# Designing a nanobody against a bacterial RidA family protein

The target was a bacterial RidA family protein: MTQNSNFETVTHDPSDGVYASTDDYVHALEVRGAQRLLFVSGTMGLDPTGTPGATLDEQLDLIWNNLRTILASAGMTVDNIVRLTSYLRDAAYAEANAAARTKALGGRIVPTTAIVAQTLVSDWLVEIEVVAAA

The starting nanobody, numbered sequentially along its chain, was: QVQLVESGGGLVQAGGSLRLSCAASGFTGSIKLMAWYRQAPGKEREWVAAIIIEKDLLRYADSVKGRFTISRDNAKNTVYLQMNSLKPEDTAVYYCNVLASPTKTTLPEYWGQGTQVTVSA

A model of the two together, with the target as the first chain:
């Protein structure tokens, strides 16, 4: 059973005066009364030996497993994520990236950035960094 | 006391339909998200569909889009999963999941006991 701490989040997703968000993100998430913030470094789709998964889907699975492990070391789960950024080597990865994120978050939406960027190693197809709160 | 009670499971032939219900009671904080997950034998639990309450936004896993519909009844705090065009690979125990604001007496997340769906070839 997953348990969040006793803090509140409030979504701010105006559709008047600013462009509309999509189904994949909200404009802002306010965190009230959190006691801990966890800033997670960009996480790659690498196995425990540092070897990247052979395909985009394998790297996305590895990323989310790696993120779950990192969050668990702080007594957190993916439900503690309040902000997420994806760095993609190619715009063609956007749909697979969004699907993996949506599945991992169980449909929950957080402020999300996804951009095309050259990761430091060309075999790193996706890199994801998160901020979590509790 | 918080309770999530699923119903509507059963045995159905491929191509058939079932409607699952999950009645939520006992929440003192606001409900933020209501969702369905499923777990097939020997597999990990997977997300199926969700309603994000404050946006009234419906979301679906790719494997069920176009076949399943999630909905809710605001007056009854009940969420439904209409499952059409069922396939044998939809066979699983289906679980209701609720995310809510925590209070002194309630947790932020709750799970139901599950209801079995079996789709025969």
């Amino acid at each position: 059973m997953t348990q969040n701490s006793n803090f509140e989040t409030v979504t701010h997703d105006p559709s008047d005066g600013v462009y509309a968000s999509t189904d994949d993100y909200v404009h802002a998430l306010e965190v009230r009364g959190a006691q801990r913030l966890l800033f997670v470094s960009g996480t790659m789709g690498l196995d425990p030996t540092g070897t990247p998964g052979a395909t985009l889907d394998e790297q996305l699975d590895l990323i989310w497993n790696n993120l779950r492990t990192i969050l668990a070391s702080a007594g957190m789960t993916v439900d503690n994520i309040v902000r997420l950024t994806s760095y993609l080597r190619d715009a063609a990865y956007a749909e697979a990236n969004a699907a993996a994120r949506t599945k991992a978050l169980g449909g929950r939406i957080v402020p999300t950035t996804a951009i095309v960027a050259q990761t430091l190693v060309s075999d790193w197809l996706v890199e994801i960094e998160v901020v979590a709160a509790a | 006391q918080v309770q999530l009670v699923e119903s509507g499971g059963g045995l159905v032939q491929a191509g058939g339909s079932l409607r699952l219900s999950c009645a939520a009671s006992g929440f003192t904080g606001s409900i933020k998200l209501m969702a369905w997950y499923r777990q097939a034998p020997g597999k990990e639990r997977e997300w199926v569909a969700a309603i994000i309450i404050e946006k009234d936004l419906l979301r679906y896993a790719d494997s069920v889009k176009g076949r399943f519909t999630i909905s809710r009844d605001n007056a009854k705090n009940t969420v439904y999963l209409q499952m059409n065009s069922l396939k044998p690979e939809d066979t699983a125990v289906y679980y209701c999941n609720v995310l809510a604001s925590p209070t002194k007496t309630t947790l932020p997340e709750y799970w139901g006991q599950g209801t079995q769906v079996t789709v025969s070839a």

Every structure and binding effect described here was computed, and nothing was measured.

## CDR3 and the target's N-terminal region

The first design made three mutations in the binder's CDR3: T103S, L107R and P108G. Of the old residues, only T103 reached the target, grazing N6. Predicted affinity stayed about level, so the start remained the reference, the design to beat. R107 and G108 brushed the target's N-terminus, probably too lightly to matter, while binder K55 gained a hydrogen bond and K32 lost one.

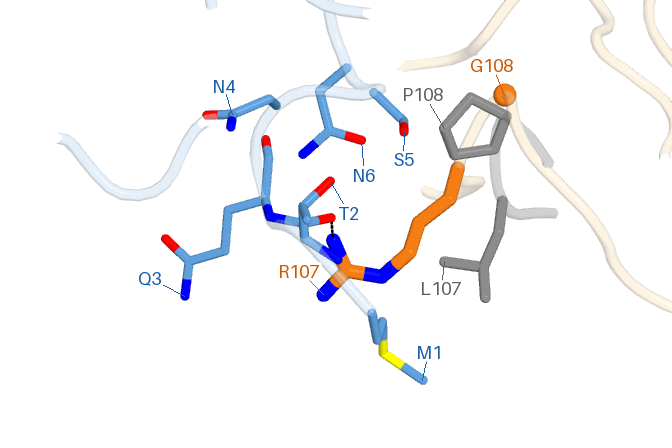
L107R and P108G near target T2, Q3 and S5, with old side chains gray, new ones orange and target residues blue. Only one of the repeated predictions is pictured each time, with dashes for its possible hydrogen bonds; the text counts only contacts that most of the models share.

Next came L99H alone, replacing a leucine that skimmed target D79 and R108. This came out ahead in the prediction and became the reference. The histidine settled against D79, suggesting that a polar ring suited this charged patch better than a hydrocarbon side chain.

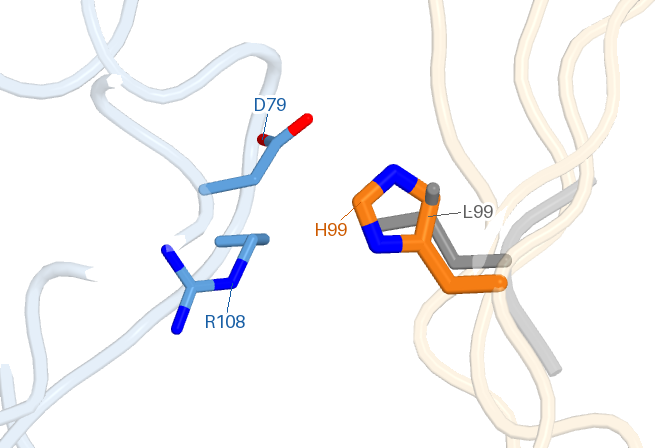
L99H beside target D79 and R108.

K104R, T105S and L107T changed CDR3 residues with no lasting hold on the target. Predicted affinity increased, and all three were kept. R104 and S105 lightly met the target around S5, and T107 approached target T77 and N80, although binder K32 lost its bond to the target's T9 backbone. Such faint contacts did not clearly explain the gain.

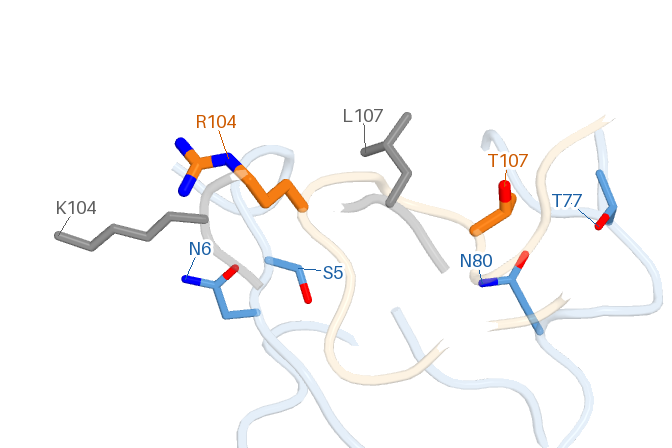
K104R and L107T near target S5, N6, T77 and N80, with the old binder laid onto the new pose.

What about S101K? This serine hydrogen-bonded to the backbone of target T9. The mutation was predicted to be very harmful and was dropped. The lysine found no stable partner, even as binder K32 regained its bond to that backbone. A short hydroxyl probably fitted where a long, charged chain could not.

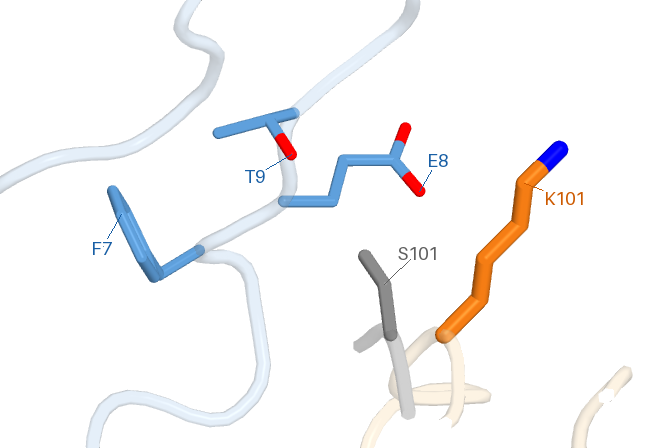
S101K beside target F7, E8 and T9.

## Across the three loops

The fifth design combined G29S in CDR1, K55Q in CDR2 and P108D in CDR3. G29 had no regular partner, P108 grazed target D79, and K55 formed a salt bridge with target D13 and hydrogen bonds to S21, T22 and Y25. The combination came out ahead in the prediction and became the reference.

The pose shifted. Q55 bonded to the target's I109 backbone, binder L33 met target G106, and framework Y37 engaged target K103. CDR2 gave up some contacts with target T11, D23 and D24, while S29 and D108 stayed free. The new seating may have outweighed the lost bonds, though no single mutation could take the credit.

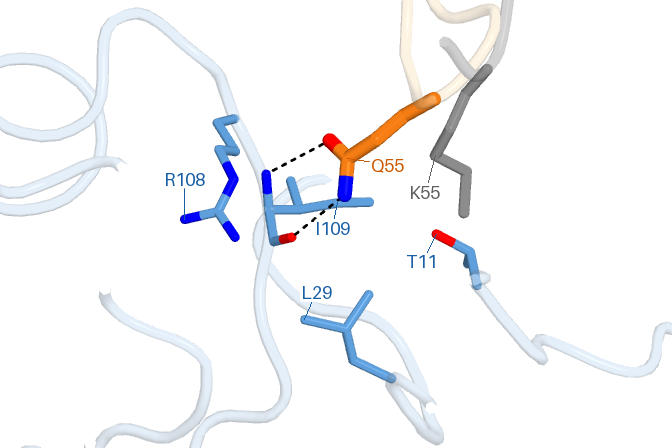
K55Q near target T11, R108 and I109, with the old binder laid onto the new pose.

S105R replaced a serine that rested against target A134 and bonded through its backbone to target N80. It was predicted to be harmless but no help, so serine stayed. Arginine only brushed those residues and target S5, hinting that the closer fit was dispensable.

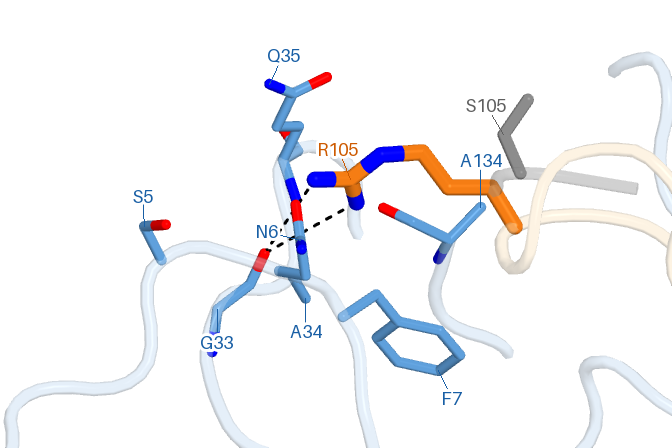
S105R near target S5, F7 and A134.

## CDR2 and the target loop around G107

Q55W and R59Q came together. Q55 bonded to the target's I109 backbone, while R59 bonded to the backbones of target D23 and G107 and lay against G107 and I109. Predicted affinity decreased sharply, and the reference stood. No reliable pose emerged, leaving added bulk and lost bonds as possible causes.

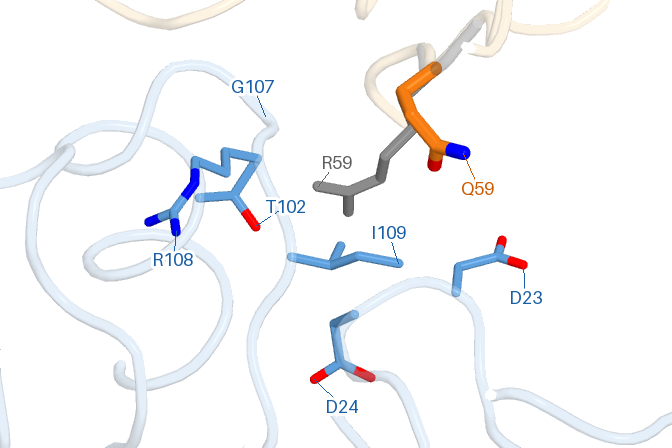
R59Q near target D23, G107 and I109, with the variant laid onto the reference pose.

R59N then changed only that arginine, with its span from target D23 to I109. This design fell far behind in the prediction and was set aside. Asparagine held target G107 but reached neither D23 nor I109, and binder L33 and Y37 lost their contacts too. Arginine's length apparently let it tie separate target loops together.

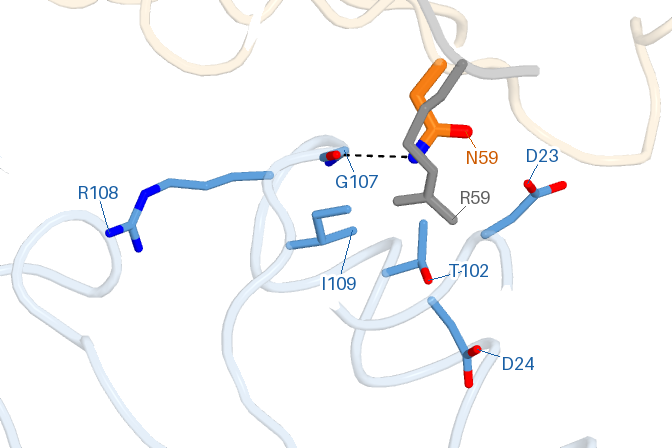
R59N beside target D23, G107 and I109.

I52N and E54H altered an isoleucine lying against target G107 and R108, and a glutamate salt-bridged to R108. The pair was predicted to be very harmful and was discarded. The binder could not be placed with confidence. Plausibly, R108 favored a nonpolar neighbor for its stem and a negative charge for its tip.

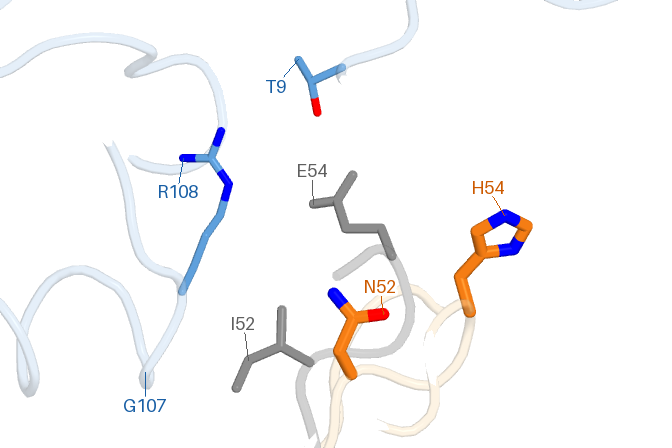
I52N and E54H near target G107 and R108, with the variant laid onto the reference pose.

Q55K and H99L restored two starting residues, replacing the glutamine bonded to target I109 and the histidine now hydrogen-bonded to target D79. Predicted affinity decreased steeply, so neither was kept. The pose was uncertain, but the shifted interface may have come to depend on one or both bonds.

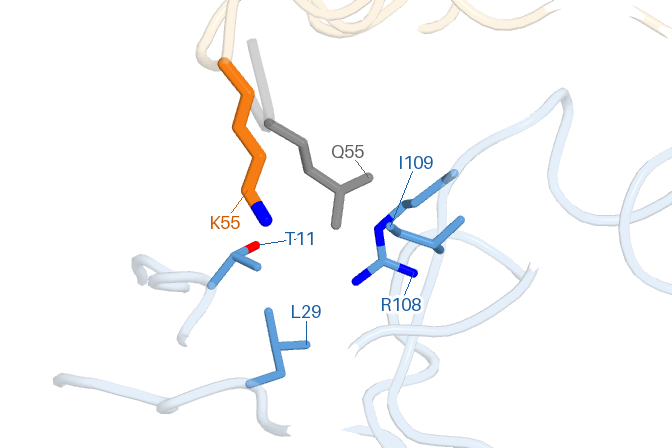
Q55K near target T11 and I109, with the variant laid onto the reference pose.

The next design paired I52V with R59N, changing side chains that together covered target G107 through I109 and reached D23. It came out far behind the reference in the prediction and was dropped. Valine preserved the packing on G107 and R108, but asparagine again fell short, and binder L33 and Y37 let go. New contacts from binder E54 and Q55 did not appear to compensate, and R59N alone could account for the loss.

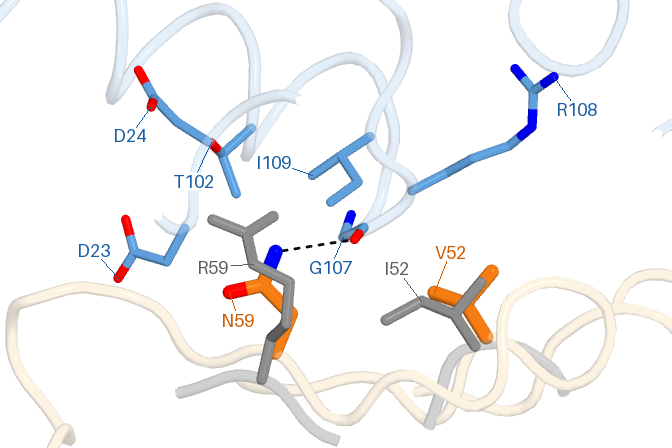
I52V and R59N beside target D23, G107, R108 and I109.

L33G, I52T and E109M involved all three loops. L33 lay against target G106, I52 against G107 and R108, and E109 formed a salt bridge with target R68. Together they were predicted to be very harmful, leaving the reference unchanged. With no trustworthy pose, reduced nonpolar packing and the missing charge remained only likely explanations.

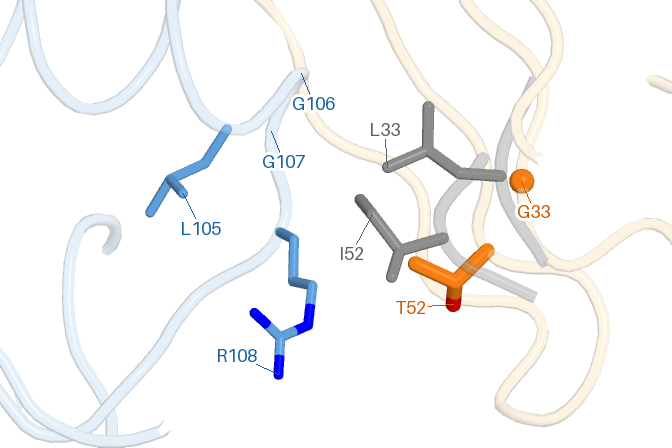
L33G and I52T near target G106, G107 and R108, with the variant laid onto the reference pose.

## Around target Q35, D79 and G106

P102S and T103G changed two CDR3 residues that had no persistent target contact. Predicted affinity increased, making this the reference. Neither new residue engaged the target, but neighboring R104 now packed against target Q35 and hydrogen-bonded to it and to the G33 backbone. Binder R59 lost its packing on target G107. A more flexible loop may have let R104 settle into place.

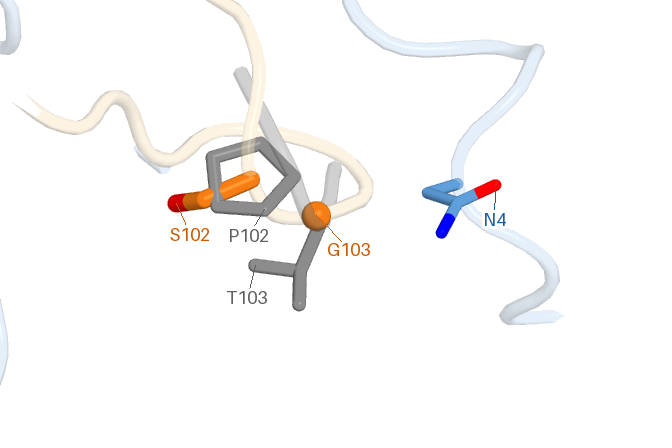
P102S and T103G near target N4.

Then came L33S, H99K and T107H. L33 rested on target G106, while H99 and T107 both packed against and hydrogen-bonded to target D79. The design finished far behind in the prediction and was not kept. K99 made a salt bridge with D79 and H107 stayed against it, but both original hydrogen bonds vanished. S33 lost contact, and framework bonds to target K103 broke. The new charge pair apparently could not repay those losses.

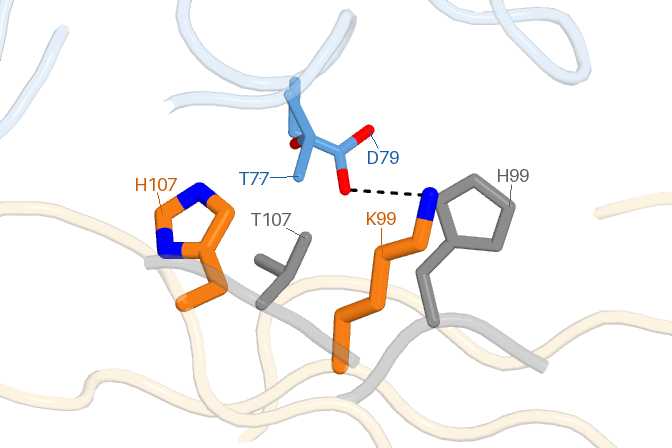
H99K and T107H beside target T77 and D79.

L57E, R59Y and R104Y followed. L57 leaned on target I109, R59 bonded to target D23, T102 and G107, and R104 engaged target F7, G33, Q35 and A134. Predicted affinity decreased greatly, and the reference held. There was no dependable pose to inspect, but tyrosines probably could not reproduce the arginines' branching bonds, and glutamate would be a poor partner for nonpolar I109.

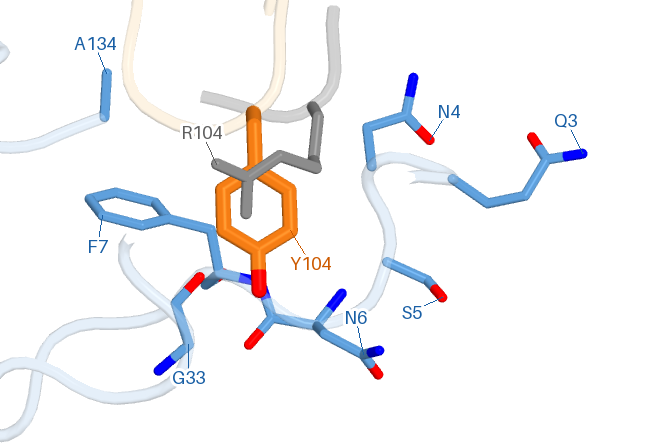
R104Y near target F7, G33 and A134, with the variant laid onto the reference pose.

L33N, E54D and G103R replaced the leucine on target G106, the glutamate paired with target R108, and a glycine without a partner. They were predicted to be very harmful as a group and were rejected. N33 bonded to the G106 backbone, but the shorter D54 lost the salt bridge and R103 found nothing to hold. Binder R104 left target G33 and Q35 and sat near the like charge of target R36. Lost reach and reduced loop flexibility may both have contributed.

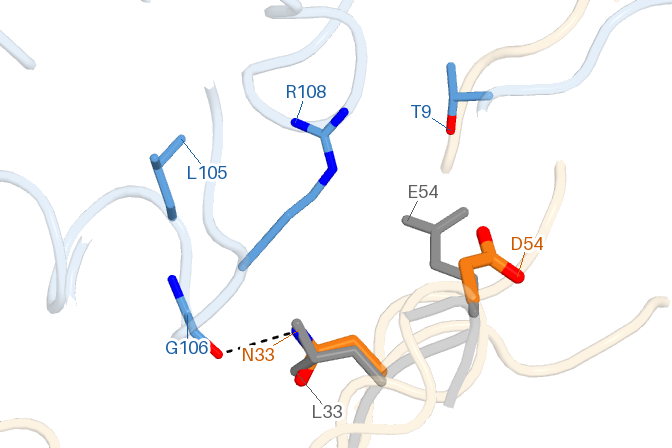
L33N and E54D near target T9, G106 and R108.

## The whole interface

The best design was the one that introduced P102S and T103G, and it came out far ahead of the start in the prediction. It also carried G29S, K55Q, L99H, K104R, T105S, L107T and P108D, and its interface was modelled with confidence.

Its sequence was: QVQLVESGGGLVQAGGSLRLSCAASGFTSSIKLMAWYRQAPGKEREWVAAIIIEQDLLRYADSVKGRFTISRDNAKNTVYLQMNSLKPEDTAVYYCNVHASSGRSTTDEYWGQGTQVTVSA

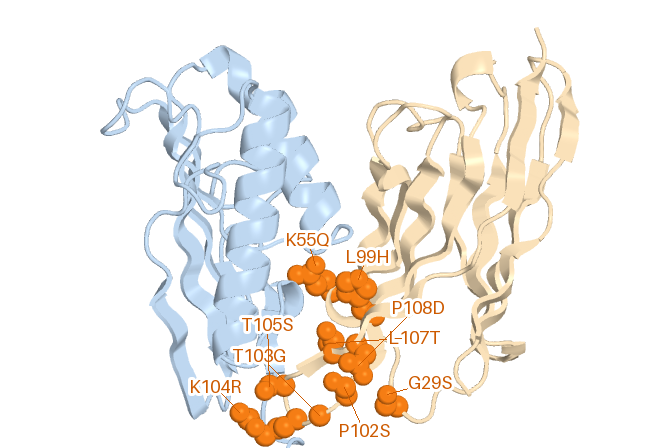
The final complex, with the target pale blue, the binder pale orange and side chains that differ from the start as orange spheres.

So what did this target want? The predictions favored nonpolar cover for its G106 to I109 loop, supplied by binder L33, W47, I52 and L57, with framework Y37 holding target K103. Around that patch they favored polar side chains with enough reach: arginine at 59, the clearest case, and, on evidence from combined mutations, glutamate at 54 for target R108 and glutamine at 55 for the target's I109 backbone.

In CDR3, they favored hydrogen-bonding partners for target D79, namely histidine at 99 and probably threonine at 107, and small residues ahead of an R104 facing target Q35. They argued against shortening R59, against lysine at 101 in the earlier pose, and, less directly, against trading the nonpolar cover for small or polar residues, even when the trade offered a new hydrogen bond.